Engineer: The target is a bacterial dissimilatory sulphite reductase D domain-containing protein.

Target sequence: MAVTPDEVADAMYEMVKEYQGKKKFKAGDLTKAMIQKYGEGEVDKKLCKTAIRTLMDSGRCVYTYFGGSFIELPPEEGVER

Starting binder: GNPPPPRYIVVIEDEDDPDPMILDMYRARDGTLRLRPIDSFDRSRYRRRRNADGEIIYVLRDDQ

Predicted complex (target, then binder):
């Protein structure tokens, strides 16, 4: 069964959530982690880029900038958690 | 009235990627810098640099 961008996006989200406040991830870090997790034959850079774009479009993650780009959970902007 | 062009553009590119992630930098309400995807930008208005992490960043020219 083929791995989908939505499945990869969920895995990336959980990784970002697990390390929130502890470690900041670059897009490349998440990409490398997903390729290692699923295998190069199942997941590639193009699929991971789609997954990351899905996270940004859905508002599940945001890019922040601190001398470089990072992917993080959005701050509380009037949304209850 | 046209909105002012972004001062900084960050490009997340892979050397083999024909469709890189192009990100407009803006300041969020909490004072932090954020990036959001955009489709394209006019490269002639920008100076190309690399940031501390080695990512490509375009800086709006201060016309001389």
């Amino acid at each position: 069964m083929a791995v989908t961008p939505d499945e990869v996006a969920d895995a990336m989200y959980e990784m970002v959530k697990e390390y929130q406040g502890k470690k900041k991830f670059k897009a490349g870090d998440l990409t490398k982690a997903m390729i290692q997790k699923y295998g190069e034959g199942e997941v590639d850079k193009k699929l991971c880029k789609t997954a990351i774009r899905t996270l940004m479009d859905s508002g599940r993650c945001v890019y922040t900038y601190f001398g470089g780009s990072f992917i993080e959970l959005p701050p509380e902007e009037g949304v209850e958690r | 009235g046209n909105p002012p062009p972004p001062r900084y553009i960050v490009v997340i590119e892979d050397e083999d990627d024909p469709d890189p992630m192009i990100l407009d930098m803006y300041r969020a309400r909490d004072g932090t810098l954020r990036l959001r995807p955009i489709d394209s930008f006019d490269r002639s208005r920008y100076r190309r640099r690399r940031n501390a992490d080695g990512e490509i960043i375009y800086v709006l020219r201060d016309d001389q």

Analyst: Every structure and effect on binding discussed here comes from computation, not experiment.

Engineer: What does M25W/D30W/R34M do to the binder?

Analyst: Predicted affinity is far lower, so the start remains our reference. There, strand residues M25 and R34 lie against target Y65 and P75, respectively, while loop residue D30 grazes P75. The variant has no reliable pose, leaving the cause unresolved.

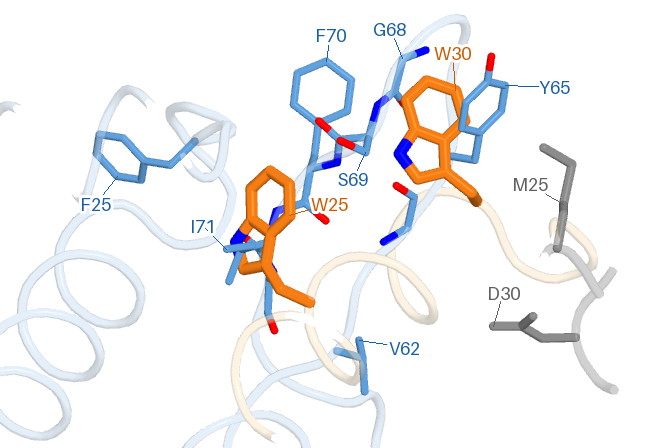
M25W and D30W overlaid on the earlier pose near target V62, T64 and Y65, with old side chains gray, new ones orange and target residues blue. The close-ups each come from a single predicted structure, whose polar contacts are dashed; some don't hold up in repeat predictions, and the text doesn't count them.

Engineer: And P20E/L35K/E55I?

Analyst: It ranks far worse and cannot be placed confidently. P20 is peripheral, but L35, on strand 3, nestles against target Y63, Y65 and S69, and E55, on strand 5, forms a salt bridge with target K26. Burying a charge or removing that bridge could each be costly.

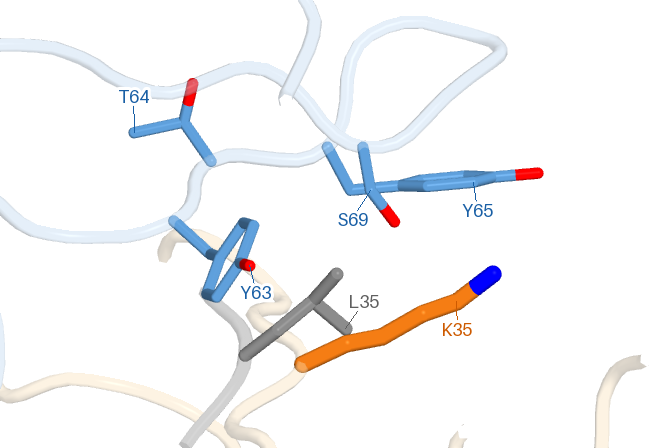
L35K beside target Y63, Y65 and S69.

Engineer: How about I12D/E13G/I22L?

Analyst: The calculation favors it, making it the reference. On strand 1, I12 only brushes target S69, whereas D12 hydrogen-bonds to target Y63. Binder P37 and A52 also gain contacts with target M56 and G67, respectively. Positions 13 and 22 make no lasting contact, so aspartate is a plausible contributor, though its effect is not isolated.

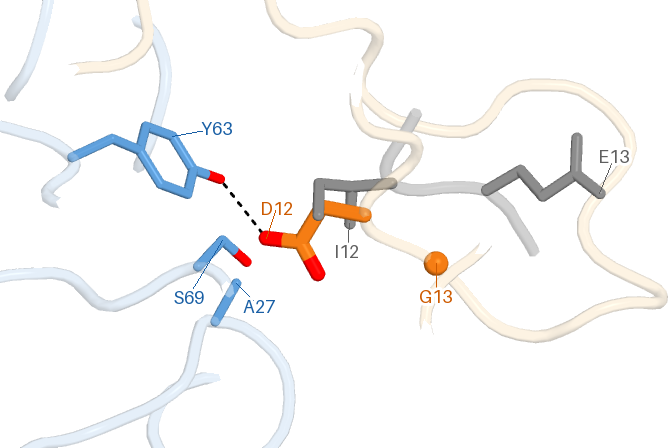
I12D and E13G with target A27, Y63 and S69.

Engineer: What happens with D19S/L23W/L35R?

Analyst: It is strongly disfavored by the calculation, with no dependable pose. In the reference, loop residue D19 pairs with target K49 and both leucines touch target Y63. Position 35 again receives a charge, although tryptophan's bulk or the missing acid might also matter.

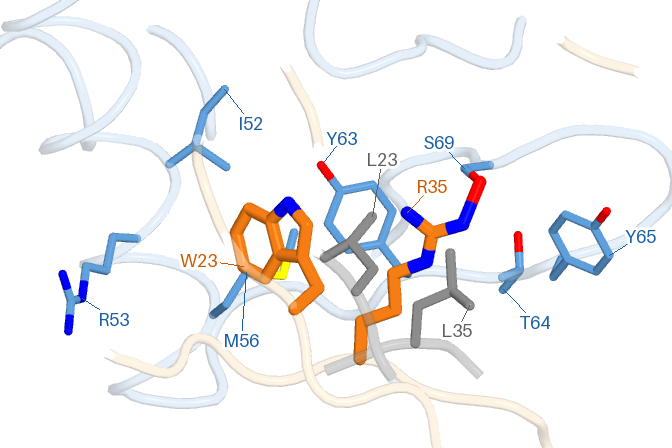
L35R and L23W near target M56, Y63 and Y65.

Engineer: And M25K/R34F/A52Y?

Analyst: Predicted affinity is much lower. F34 adds contact with target T64, but K25 gives up methionine's packing against target Y65, and Y52 loses the loop's backbone hydrogen bond to target G67. Binder D12 also loses its bond to target Y63. These losses apparently outweigh the new packing.

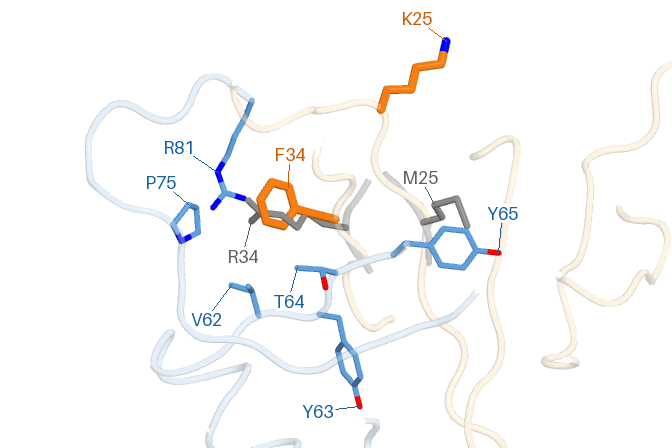
R34F and M25K with target T64, Y65 and P75.

Engineer: Where does V10N/M21F/D30S rank?

Analyst: Far worse. On strand 1, N10 trades valine's packing against target Y65 for a hydrogen bond to target S69. F21 adds target Y63 to its neighbors, and S30 sits clear. Uncovering Y65 may hurt, as may binder P37 leaving target M56.

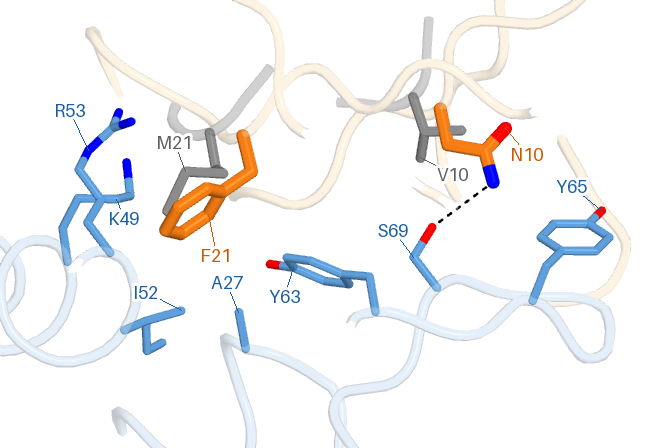
M21F and V10N near target I52, Y63, Y65 and S69.

Engineer: What about R29K/N51S/D53T?

Analyst: The calculation disfavors it. Position 29 loses only a glancing contact. On strand 4, the shorter S51 lacks asparagine's hydrogen bond to target Y65, while neutral T53 gives up a salt bridge to target K26 and a backbone bond to G67. That probably loosens this binder loop.

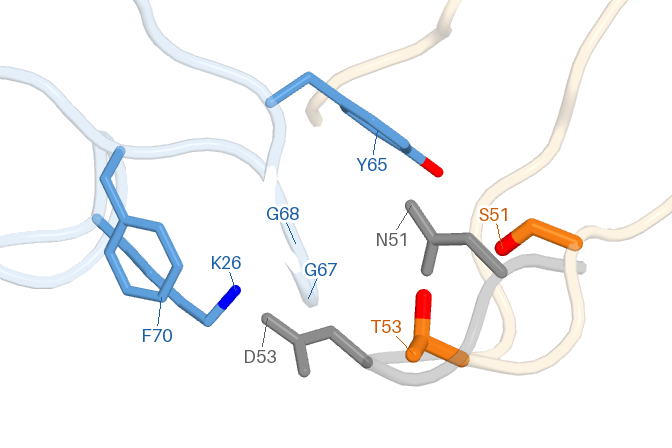
D53T and N51S beside target K26, Y65 and G67.

Engineer: And V10Q/M25Y/L35F?

Analyst: It ranks much worse. Y25 and F35 retain their positions' contacts, but Q10 leaves target Y65, and binder L33 and N51 lose their hydrogen bonds to it. The larger side chains may disturb the pairing of binder strand 3 with the target's strand.

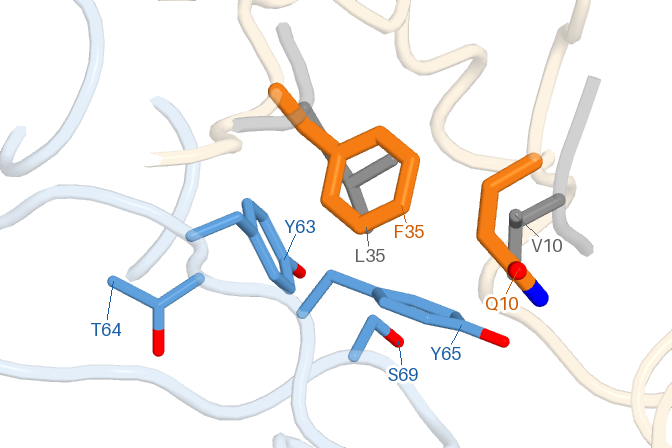
L35F and V10Q with target Y63, Y65 and S69.

Engineer: How does M21V/N51S/E55H fare?

Analyst: Predicted affinity is far lower. From strand 2, M21 reaches K49, I52 and R53 on a target helix, while the shorter valine reaches only K49. S51 again lacks the bond to target Y65, and H55 loses glutamate's bonds to target K26 and S69. Any of these could contribute.

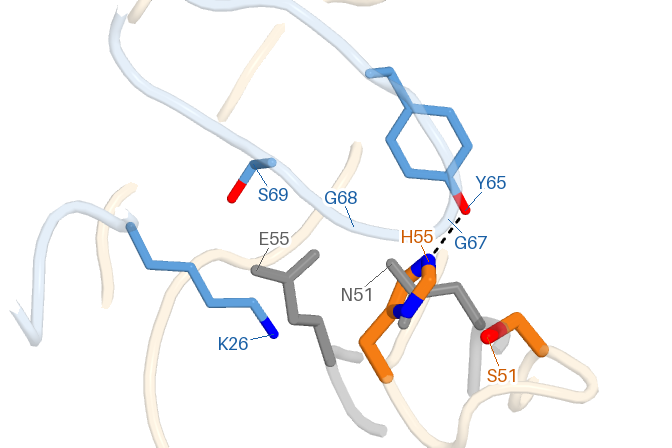
E55H and N51S near target K26, Y65 and S69.

Engineer: What of L23Y/L33V/D53L?

Analyst: The calculation strongly disfavors it. Y23 and V33 keep their contacts with the target tyrosines. L53 reaches target F70, but target K26 loses its salt bridges to both binder positions 53 and 55. Hydrophobic contact seems a poor substitute for that charge pairing.

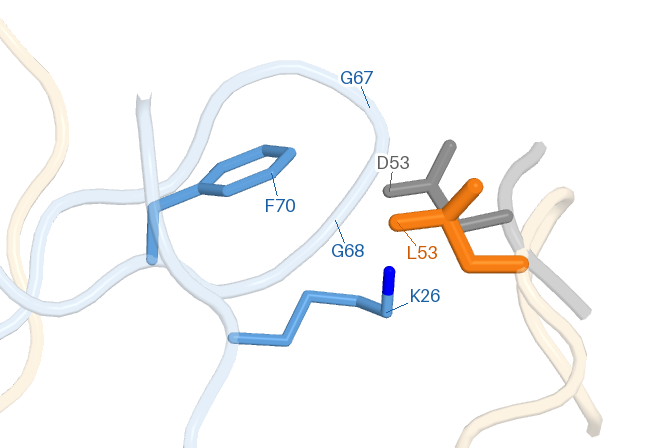
D53L beside target K26, G67, G68 and F70.

Engineer: And D12N/L23I/E55L?

Analyst: It ranks far worse, with no trustworthy pose. Leucine cannot reproduce E55's side-chain bonds to target K26 and S69, which is one possible explanation. The subtler replacements both alter neighbors of target Y63 and may matter too.

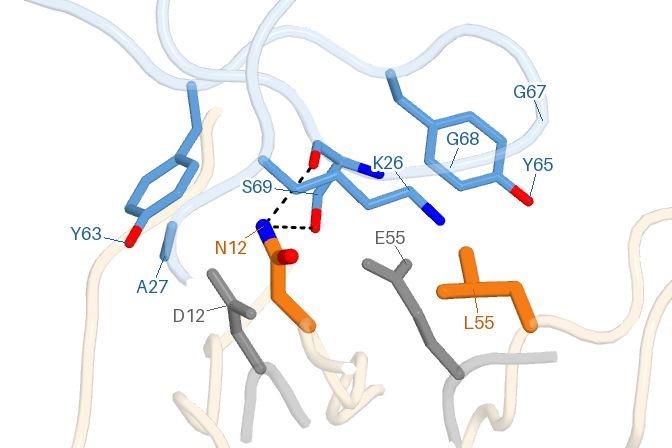
E55L and D12N with target K26, Y63 and S69.

Engineer: What does D19Q/R34I/I57W do?

Analyst: Predicted affinity is lower. On strand 5, W57 turns a faint contact with target Y65 into packing and a hydrogen bond. However, neutral Q19 keeps only the backbone bond to target K49, and I34 loses arginine's contacts with target V62 and P75, perhaps outweighing that gain.

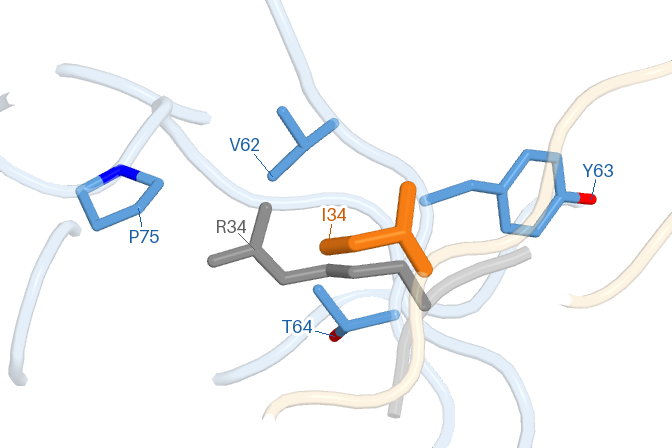
R34I near target V62, T64 and P75.

Engineer: How about P20Q/I38E/E55H?

Analyst: It is heavily disfavored by the calculation, and its placement is uncertain. Loop residues P20 and I38 only skim the target helix in the reference, so suspicion falls on losing E55's polar bonds, although that replacement is not isolated.

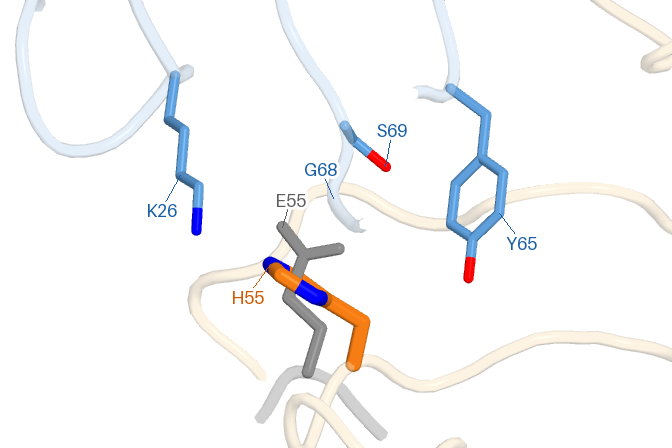
E55H with target K26, G68 and S69.

Engineer: And P3G/R29K/R45L?

Analyst: It ranks better and becomes the reference. All three positions lie in loops. R29 grazes target E77, and none of the new residues touches the target consistently, so the contacts do not explain the gain.

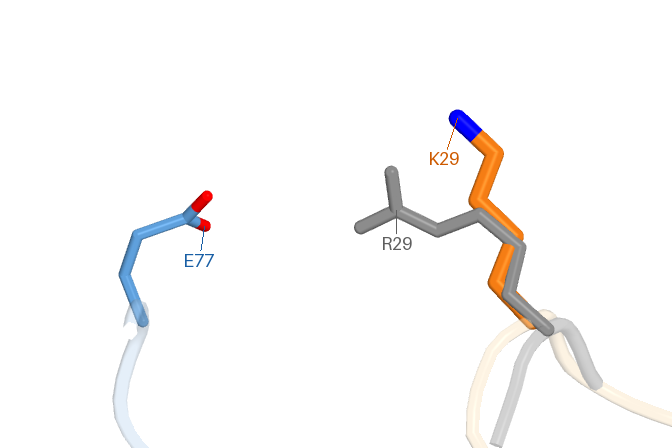
R29K with target E77.

Engineer: What happens with N2P/D24A/P37L?

Analyst: Predicted affinity is higher, and these replacements carry forward. Positions 2 and 24 have no stable target contact. On strand 3, L37 meets target R53 and M56, as proline does. Leucine may fit that patch or the strand better, but unchanged partners leave the cause open.

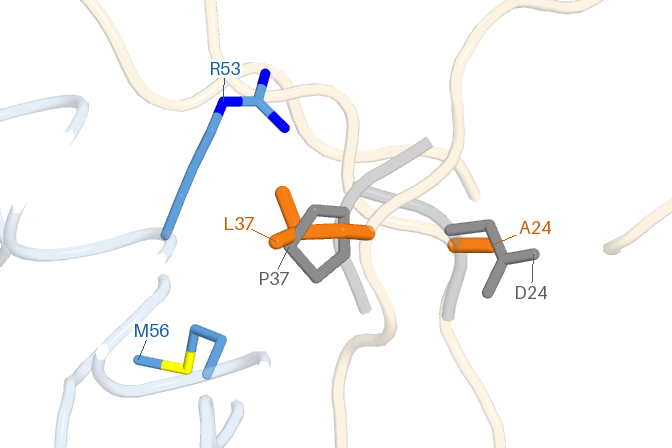
P37L and D24A with target R53 and M56.

Engineer: And L35I/L37V/I57E?

Analyst: This variant ranks worse. E57 gains a hydrogen bond to target Y65, and V37 trades target R53 for Y63. But I35 loses its packing against target Y65 and S69, and binder positions 33 and 35 both lose their backbone bonds. Branching near the backbone may upset the strand pairing.

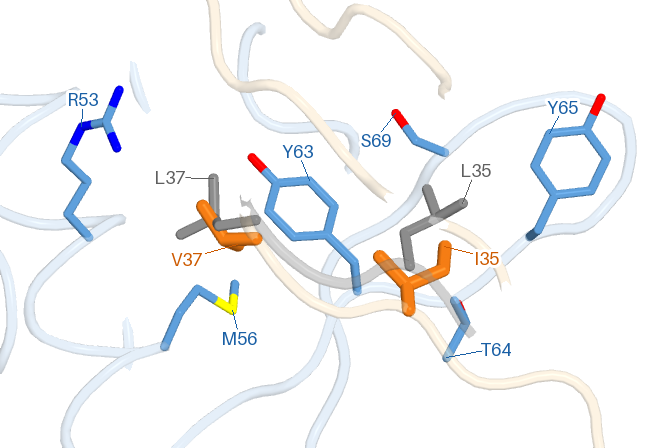
L35I and L37V near target R53, M56, Y63 and Y65.

Engineer: How does G3E/M21L/K29G compare?

Analyst: Predicted affinity is essentially unchanged, so the reference stays. L21 keeps methionine's contacts with target K49, I52 and R53, though not Y63, and positions 3 and 29 remain off the interface. Leucine appears adequate against this helix.

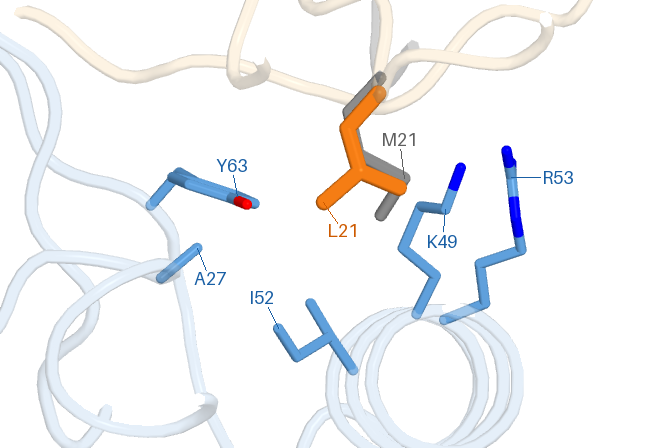
M21L beside target K49, I52, R53 and Y63.

Engineer: What about D14K/L37E/N51I?

Analyst: The calculation disfavors it. Reversing the charge at loop position 14 removes a salt bridge to target K45. E37 gains one with target R53 but leaves M56. I51 still touches target Y65 without hydrogen-bonding, and the adjoining binder loop loses its backbone bonds to target G67. The new bridge apparently cannot compensate.

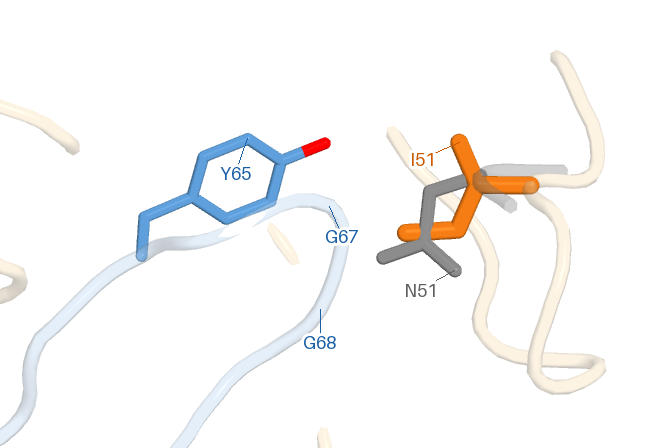
N51I near target Y65, G67 and G68.

Engineer: Which design is best overall?

Analyst: The one combining I12D/E13G/I22L, P3G/R29K/R45L and N2P/D24A/P37L. It ranks far better than the start, with a confidently predicted interface.

Final binder: GPGPPPRYIVVDGDEDDPDPMLLAMYRAKDGTLRLRLIDSFDRSLYRRRRNADGEIIYVLRDDQ

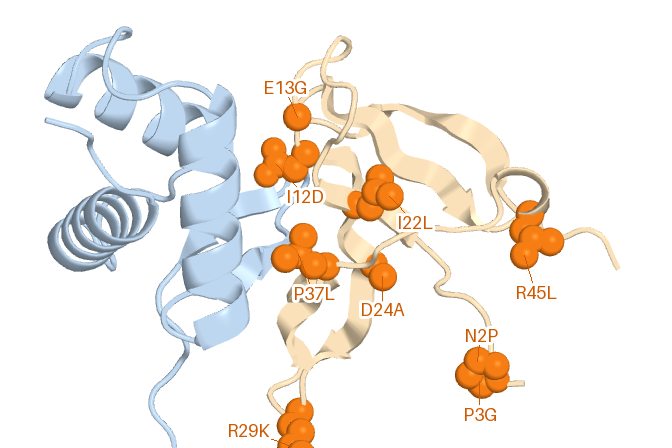
The final complex, with the target pale blue, the binder pale orange and side chains that differ from the start as orange spheres.

Engineer: What does this target want from a binder?

Analyst: The predictions favor a binder strand whose L33 and L35 pair, backbone to backbone, with target Y65 and Y63. Hydrophobic binder residues V10, L23, M25 and L35 surround those tyrosines, while D12 and N51 supply hydrogen bonds. Against the target helix, methionine or leucine suits binder position 21, and leucine suits 37.

They also favor acids facing the target's lysines: binder D53 and E55 at K26, D14 at K45, and D17 at K49.

Because replacements come in groups, individual effects are inferred. Still, every variant replacing binder L35, N51, D53 or E55 has lower predicted affinity. The calculations argue against charge, extra bulk or branching near the backbone at 35, polar residues at 10, and new contacts bought at the expense of strand pairing or the K26 salt bridges.